The target is arabinose 5-phosphate isomerase KdsD.

Target sequence: MGKVRNILEAKGRSVYSIHPDNTVFEALQMLVERNVGALTVVDNNDKFLGIFSERDYARRVILKGRASKETLIREIMTERPITVTEEDSIEECMKRMTDKRIRHLPVVNEQSRLIGLISIGDVVKFIIDDQRYIITSLECYISGTHT

Starting nanobody, numbered sequentially along the chain: QVQLVESGGGLVQAGGSLRLSCAASGRTISPYSMGWFRQAQGKEREFVATITAHDGSTYYTNSVKGRFTISRDDATNTVYLQMNSLKPEDTAIYYCAAGFVGGLGFLKNAEKYQYWGQGTQVTVSS

Co-folded model of the target and the binder:
């Protein structure tokens, strides 16, 4: 099936990050502009502090009656999120996302430095693309054998 | 949403100084980290300097440390790059950039910045 590194190779390793002292409104602008569902939160010492997602906005901001222009990311972000490494299997990613009901997994190296972010959509797309490759390869083998 | 306009470029003799300005409009720059990048003819755009939102920390590429100083004036919505002891190798188009970017290490990557100016030419003659 593959490993997290294979997803990062296919989608790219670009990670969008925001400072913990930016407002929720600013983070929402970035989510829209970058067309992503989550941001990593990183301070000016390059410390990975957590993630902010559309789900955090719904649960911790809008439903709590908070003003997005006055609420800081540090106040509502998901701290200590579940992470994976490049060597973790895609099956393990699917299991963690399903069991913990999470849609995003930060990818860290052995030094706990942030090197990527994968979504459940990224995992699903990779599996679909991998299965299409297998099907195409089998079709070529069958056609070459019969013809 | 944010318009950035650079000025202050021009022709200068080696050893001379220039001060680049980046005037912002549309929104205040206070929540944005600001950066300067440059592109010499035939080369890729490279990072020069950045100044963070929130605490004003600065970072410079090694070739300009001690010679260039980035600063911001949020009251006038302007970012500056003071360039001293200019060398012919500093000849390039200089670009101002703005972004909501967490992490000083990410601020060195041009792709992380959301808004860009049109650039101003700096030419350093021998």

None of these binders has been made or assayed; all structures and binding outcomes are computed.

Once p.Gly102Gln is in the binder's CDR3 loop, predicted affinity is far lower. In the starting design, Gly102 uses its backbone to form two hydrogen bonds with target Ser17, whereas the glutamine variant cannot be placed reliably. A backbone lying this close to the target probably leaves little room for a side chain. The starting design remains the incumbent, the best so far.

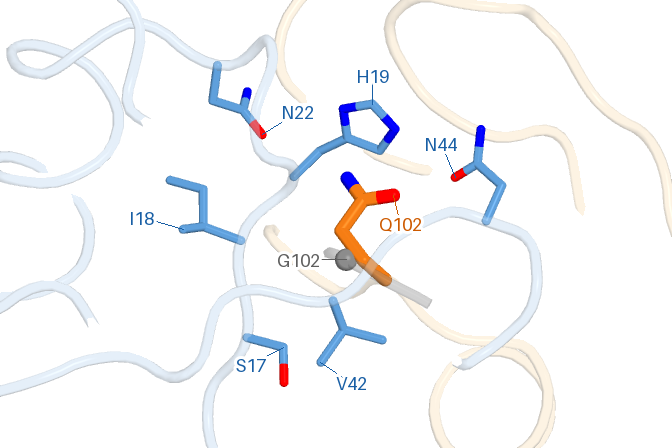
The p.Gly102Gln mutation near target Ser17, Ile18 and His19, with the old side chain gray, the new one orange and target residues blue. The close-ups each come from a single predicted structure, whose polar contacts are dashed; the text goes by what most predictions agree on, which may be fewer bonds.

When you put p.Phe100Ile/p.Tyr115Ser into CDR3, modelled affinity falls steeply. Phe100 rests against target Glu26, and Tyr115 hydrogen-bonds to target Glu33. Without the two rings, no dependable binding mode emerges. The shorter replacements may fail to reach this target helix, but neither can be blamed individually.

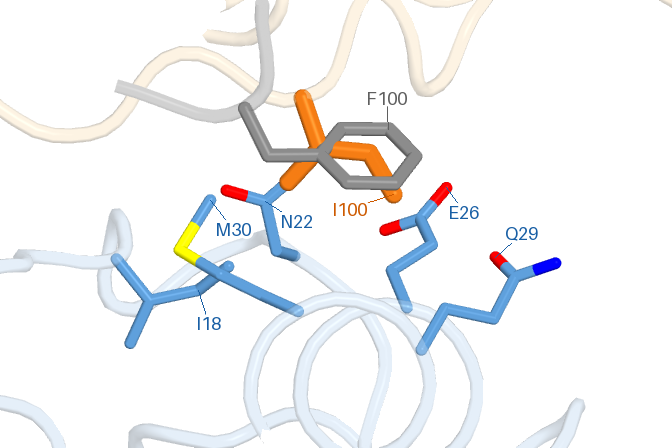
The p.Phe100Ile mutation beside target Glu26, Gln29 and Met30.

Against the target, the CDR1 variant p.Arg27Asp/p.Pro31Gly is predicted to perform better than the incumbent. Arg27 only grazes target Gln29, and Asp27 has no lasting contact. Gly31 keeps proline's backbone hydrogen bond to target Asn22 but gives up its packing against target Glu26. These contacts do not explain the gain or show which mutation supplies it. Both are carried forward.

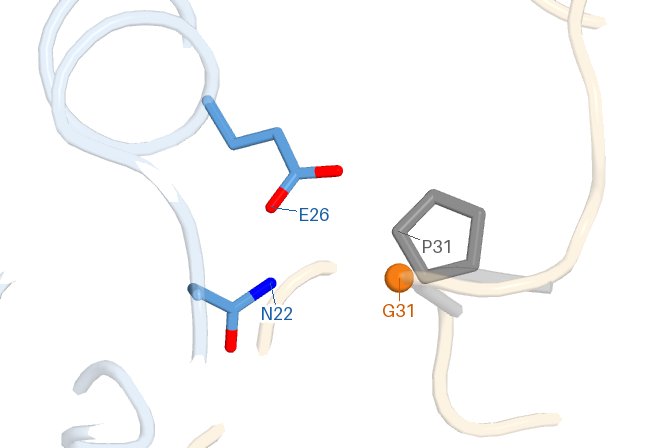
The p.Pro31Gly mutation with target Asn22 and Glu26.

Our model estimates that p.Tyr115Arg, in CDR3, boosts binding. The tyrosine's hydrogen bond to target Glu33 becomes a salt bridge, and pairing opposite charges plausibly accounts for the improvement. Elsewhere, binder Gly103 gains a backbone-to-backbone hydrogen bond with target Asp43, while binder Gln114 loses its bond to Glu33. Arg115 joins Asp27 and Gly31 in the incumbent.

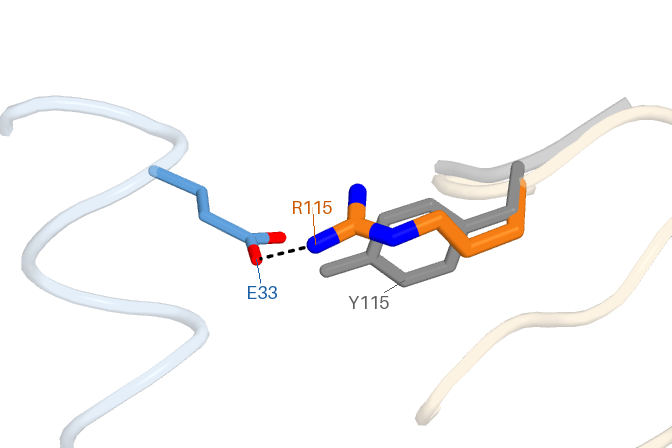
The p.Tyr115Arg mutation with target Glu33.

The CDR3 mutation p.Val101Gly leaves the nanobody a far weaker predicted binder. Both valine and glycine merely brush target Ser17, Ile18 and His19, so look at the other binder residues. Gly102 loses its bond to the Ser17 backbone, Phe106 its packing on Ser17, and Lys112 its backbone bond to target Arg34, although Phe100 picks up target Met30. Valine may hold the loop in shape.

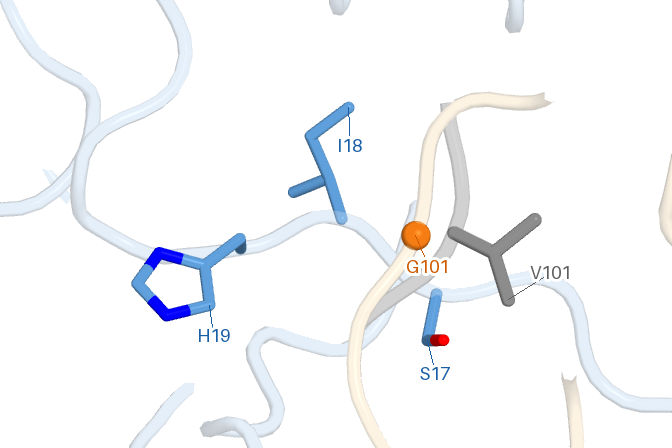
The p.Val101Gly mutation near target Ser17, Ile18 and His19.

Once p.His54Ile/p.Lys112Gly is in the sequence, expected affinity is much lower. His54, in CDR2, lies against target His19, Asp21 and Asn22, and hydrogen-bonds to the last. Lys112, in CDR3, bonds to target Ser14, Val15 and Arg34. The candidate has no trustworthy placement, perhaps because neither replacement can make side-chain hydrogen bonds.

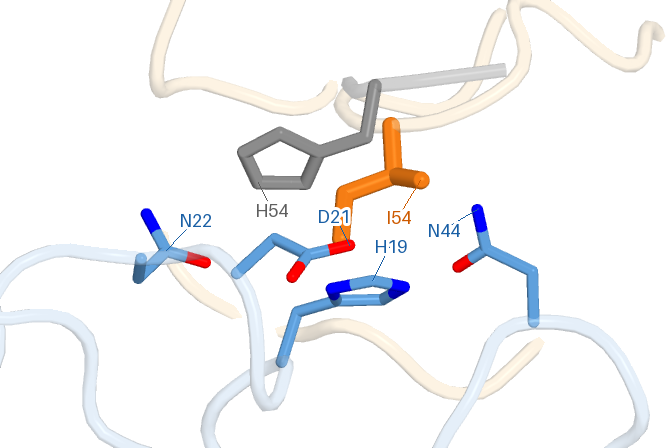
The p.His54Ile mutation, overlaid on the earlier pose, with target His19, Asp21, Asn22 and Asn44.

When you put p.Gln114Arg/p.Arg115Lys into CDR3, computed affinity drops sharply. In the incumbent, Gln114 skims target Met30, Glu33 and Arg34, and Arg115 pairs with Glu33; the candidate's contacts are too uncertain to read. Lysine keeps the charge but has less reach, and Arg114 might repel Arg34. Extra positive charge here is evidently not enough.

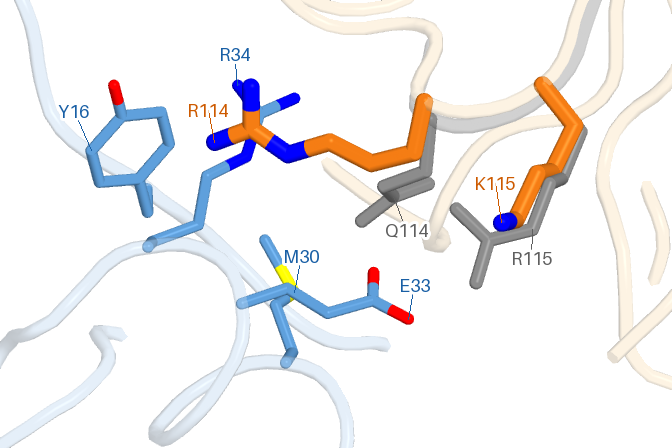
The p.Gln114Arg/p.Arg115Lys pair, overlaid on the earlier pose, near target Met30, Glu33 and Arg34.

Against the target, the CDR3 variant p.Phe100Leu performs far worse than the incumbent in the prediction. Packing on target Glu26 gives way to a glancing contact with target Arg34, and binder Gly103 loses its bond to target Asp43. Since the earlier isoleucine candidate also fares badly, this position probably needs a broad aromatic ring beyond simple hydrophobicity.

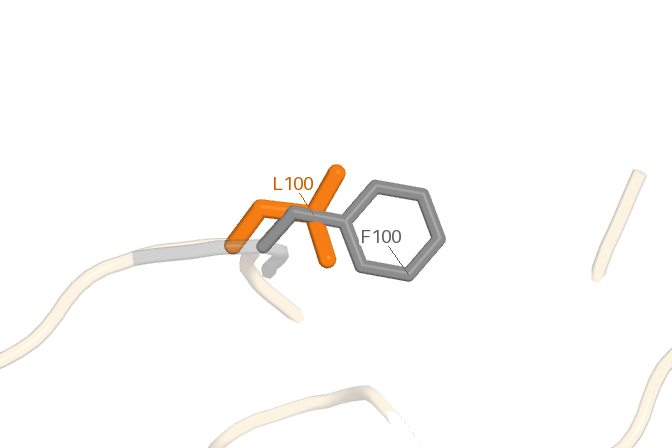
The p.Phe100Leu mutation, with the old binder overlaid on the new pose and no target residue near enough to draw.

Our model estimates that p.Gly102Val, in CDR3, greatly diminishes binding. Valine packs against target Ser17, Ile18, His19 and Val42, but glycine's two hydrogen bonds disappear. So do the bonds from binder Gly103 and Gly105 to target Asp43 and Asp46, and the packing of binder Phe106 on Ser17. As with glutamine, a side chain here likely displaces the loop.

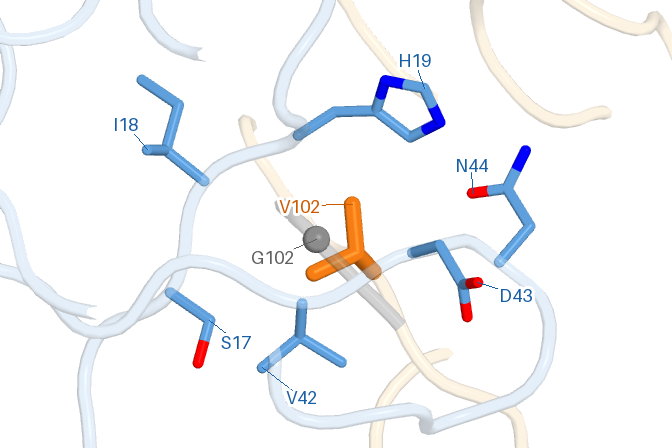
The p.Gly102Val mutation among target Ser17, Ile18, His19 and Val42.

The pair p.Gly31Thr/p.Gly103Arg, in CDR1 and CDR3, leaves a much weaker binder in the model. Both glycines bond through their backbones, to target Asn22 and Asp43 respectively, and the candidate finds no convincing fit. Arginine may crowd the close backbone pairing, though its effect cannot be separated from threonine's.

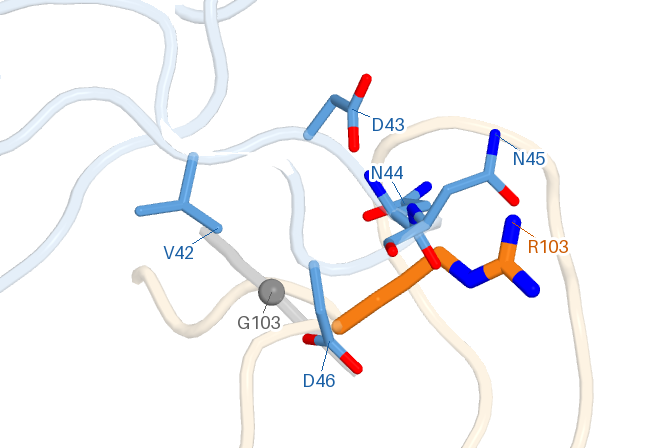
The p.Gly103Arg mutation, overlaid on the earlier pose, beside target Val42 through Asp46.

Once p.Val101His/p.Gln114Asp is in CDR3, predicted affinity is far lower. Both original residues touch the target only lightly. His101 now packs against target Tyr16 and Met30 and bonds to the Ser17 backbone, while Asp114 forms a salt bridge with target Arg34 but sits near the like-charged Glu33. Meanwhile, binder Gly102 and Lys112 each lose a backbone bond, and binder Asp55 loses its packing on target Asn44. The new contacts apparently cannot pay for the repulsion and the losses.

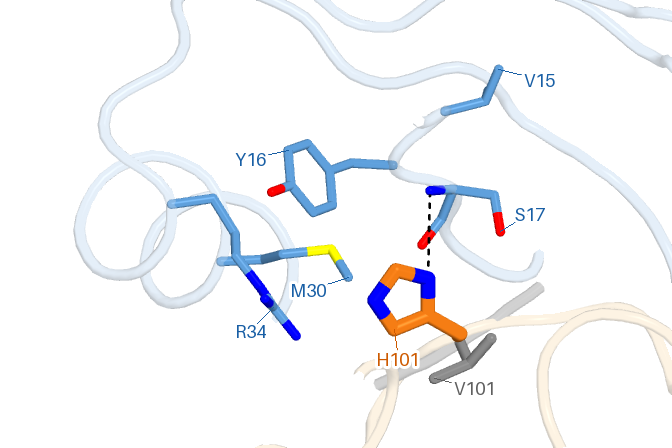
The p.Val101His mutation with target Tyr16, Ser17 and Met30.

When you put p.Val101Arg into CDR3, modelled affinity plunges. Valine's light contact with target Ser17, Ile18 and His19 gives way to an unresolved interface. Taken with the glycine and histidine candidates, this suggests that the loop needs a compact, nonpolar side chain here.

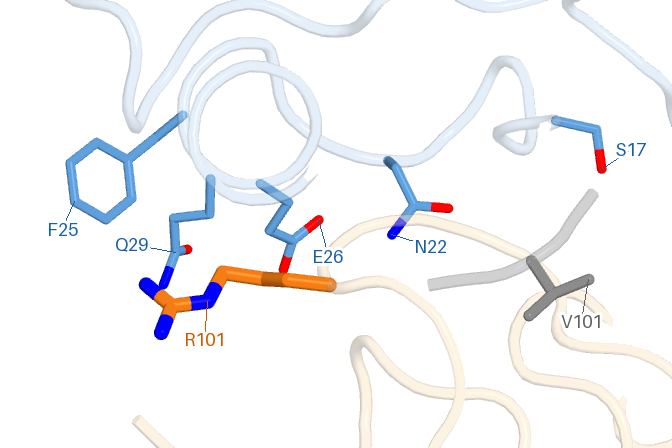
The p.Val101Arg mutation, overlaid on the earlier pose, near target Ser17, Asn22 and Glu26.

Against the target, the CDR3 variant p.Gly105Asn is predicted to perform about on par with the incumbent. Asparagine keeps the backbone hydrogen bond to target Asp46 and adds packing and another bond to it. The cost of stripping water from these polar groups may cancel the benefit. The incumbent keeps Gly105.

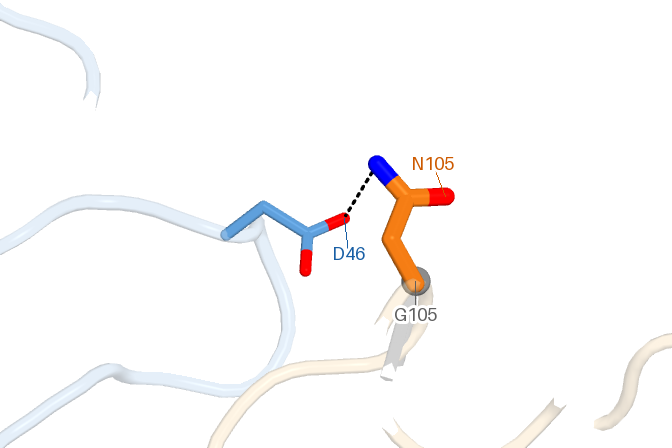
The p.Gly105Asn mutation with target Asp46.

Our model estimates that p.Phe106Ile, in CDR3, severely weakens binding. Phenylalanine lies against target Ser17, whereas the isoleucine candidate has no well-defined position on the target. A smaller, branched side chain probably cannot fill the space of the flat ring.

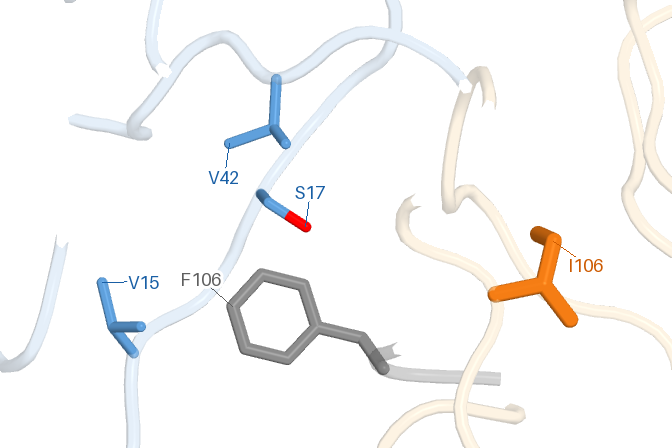
The p.Phe106Ile mutation, overlaid on the earlier pose, with target Val15, Ser17 and Val42.

The CDR3 mutation p.Lys112Gln is expected to leave a far weaker binder. Lysine bonds to target Ser14 and the Val15 backbone, and through its own backbone to target Arg34. With glutamine, no reliable complex appears. As the earlier candidate with glycine here also does poorly, lysine's length and charged tip probably matter.

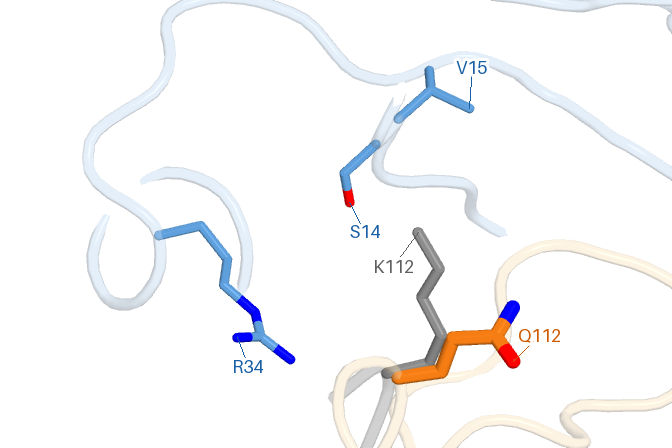
The p.Lys112Gln mutation, overlaid on the earlier pose, with target Ser14, Val15 and Arg34.

The best design overall carries p.Arg27Asp/p.Pro31Gly/p.Tyr115Arg. It is predicted to bind far better than the start, and its interface is modelled with moderate confidence.

Final sequence: QVQLVESGGGLVQAGGSLRLSCAASGDTISGYSMGWFRQAQGKEREFVATITAHDGSTYYTNSVKGRFTISRDDATNTVYLQMNSLKPEDTAIYYCAAGFVGGLGFLKNAEKYQRWGQGTQVTVSS

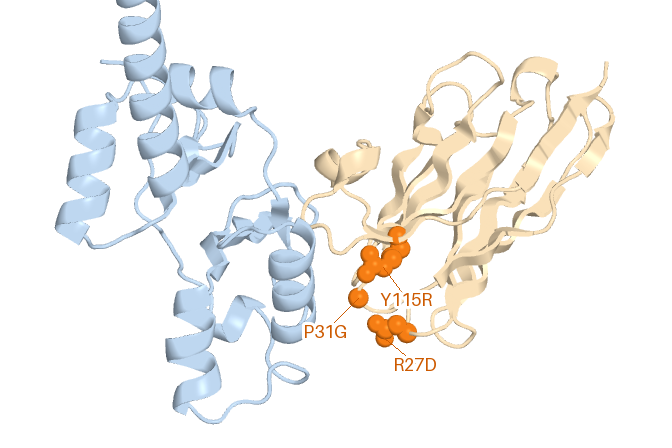
The whole final complex, with the target pale blue, the binder pale orange and the side chains that differ from the start as orange spheres.

For this target, the predictions favor a CDR3 whose backbone bonds directly to target Ser17, Asp43 and Asp46. In the binder, that means glycine at 102 and probably 103, compact valine at 101, and phenylalanine rings at 100 and 106; position 105 accepts glycine or asparagine. They also favor Lys112 reaching target Ser14 and Val15, Arg115 paired with target Glu33, and Asp27 with Gly31, assessed only together. In CDR2, His54 and Asp55 offer polar contacts to target Asn22 and Asn44, though neither is varied alone. Avoid swapping the two rings for aliphatic side chains, shortening Lys112, or adding contacts at the expense of the loop's backbone hydrogen bonds.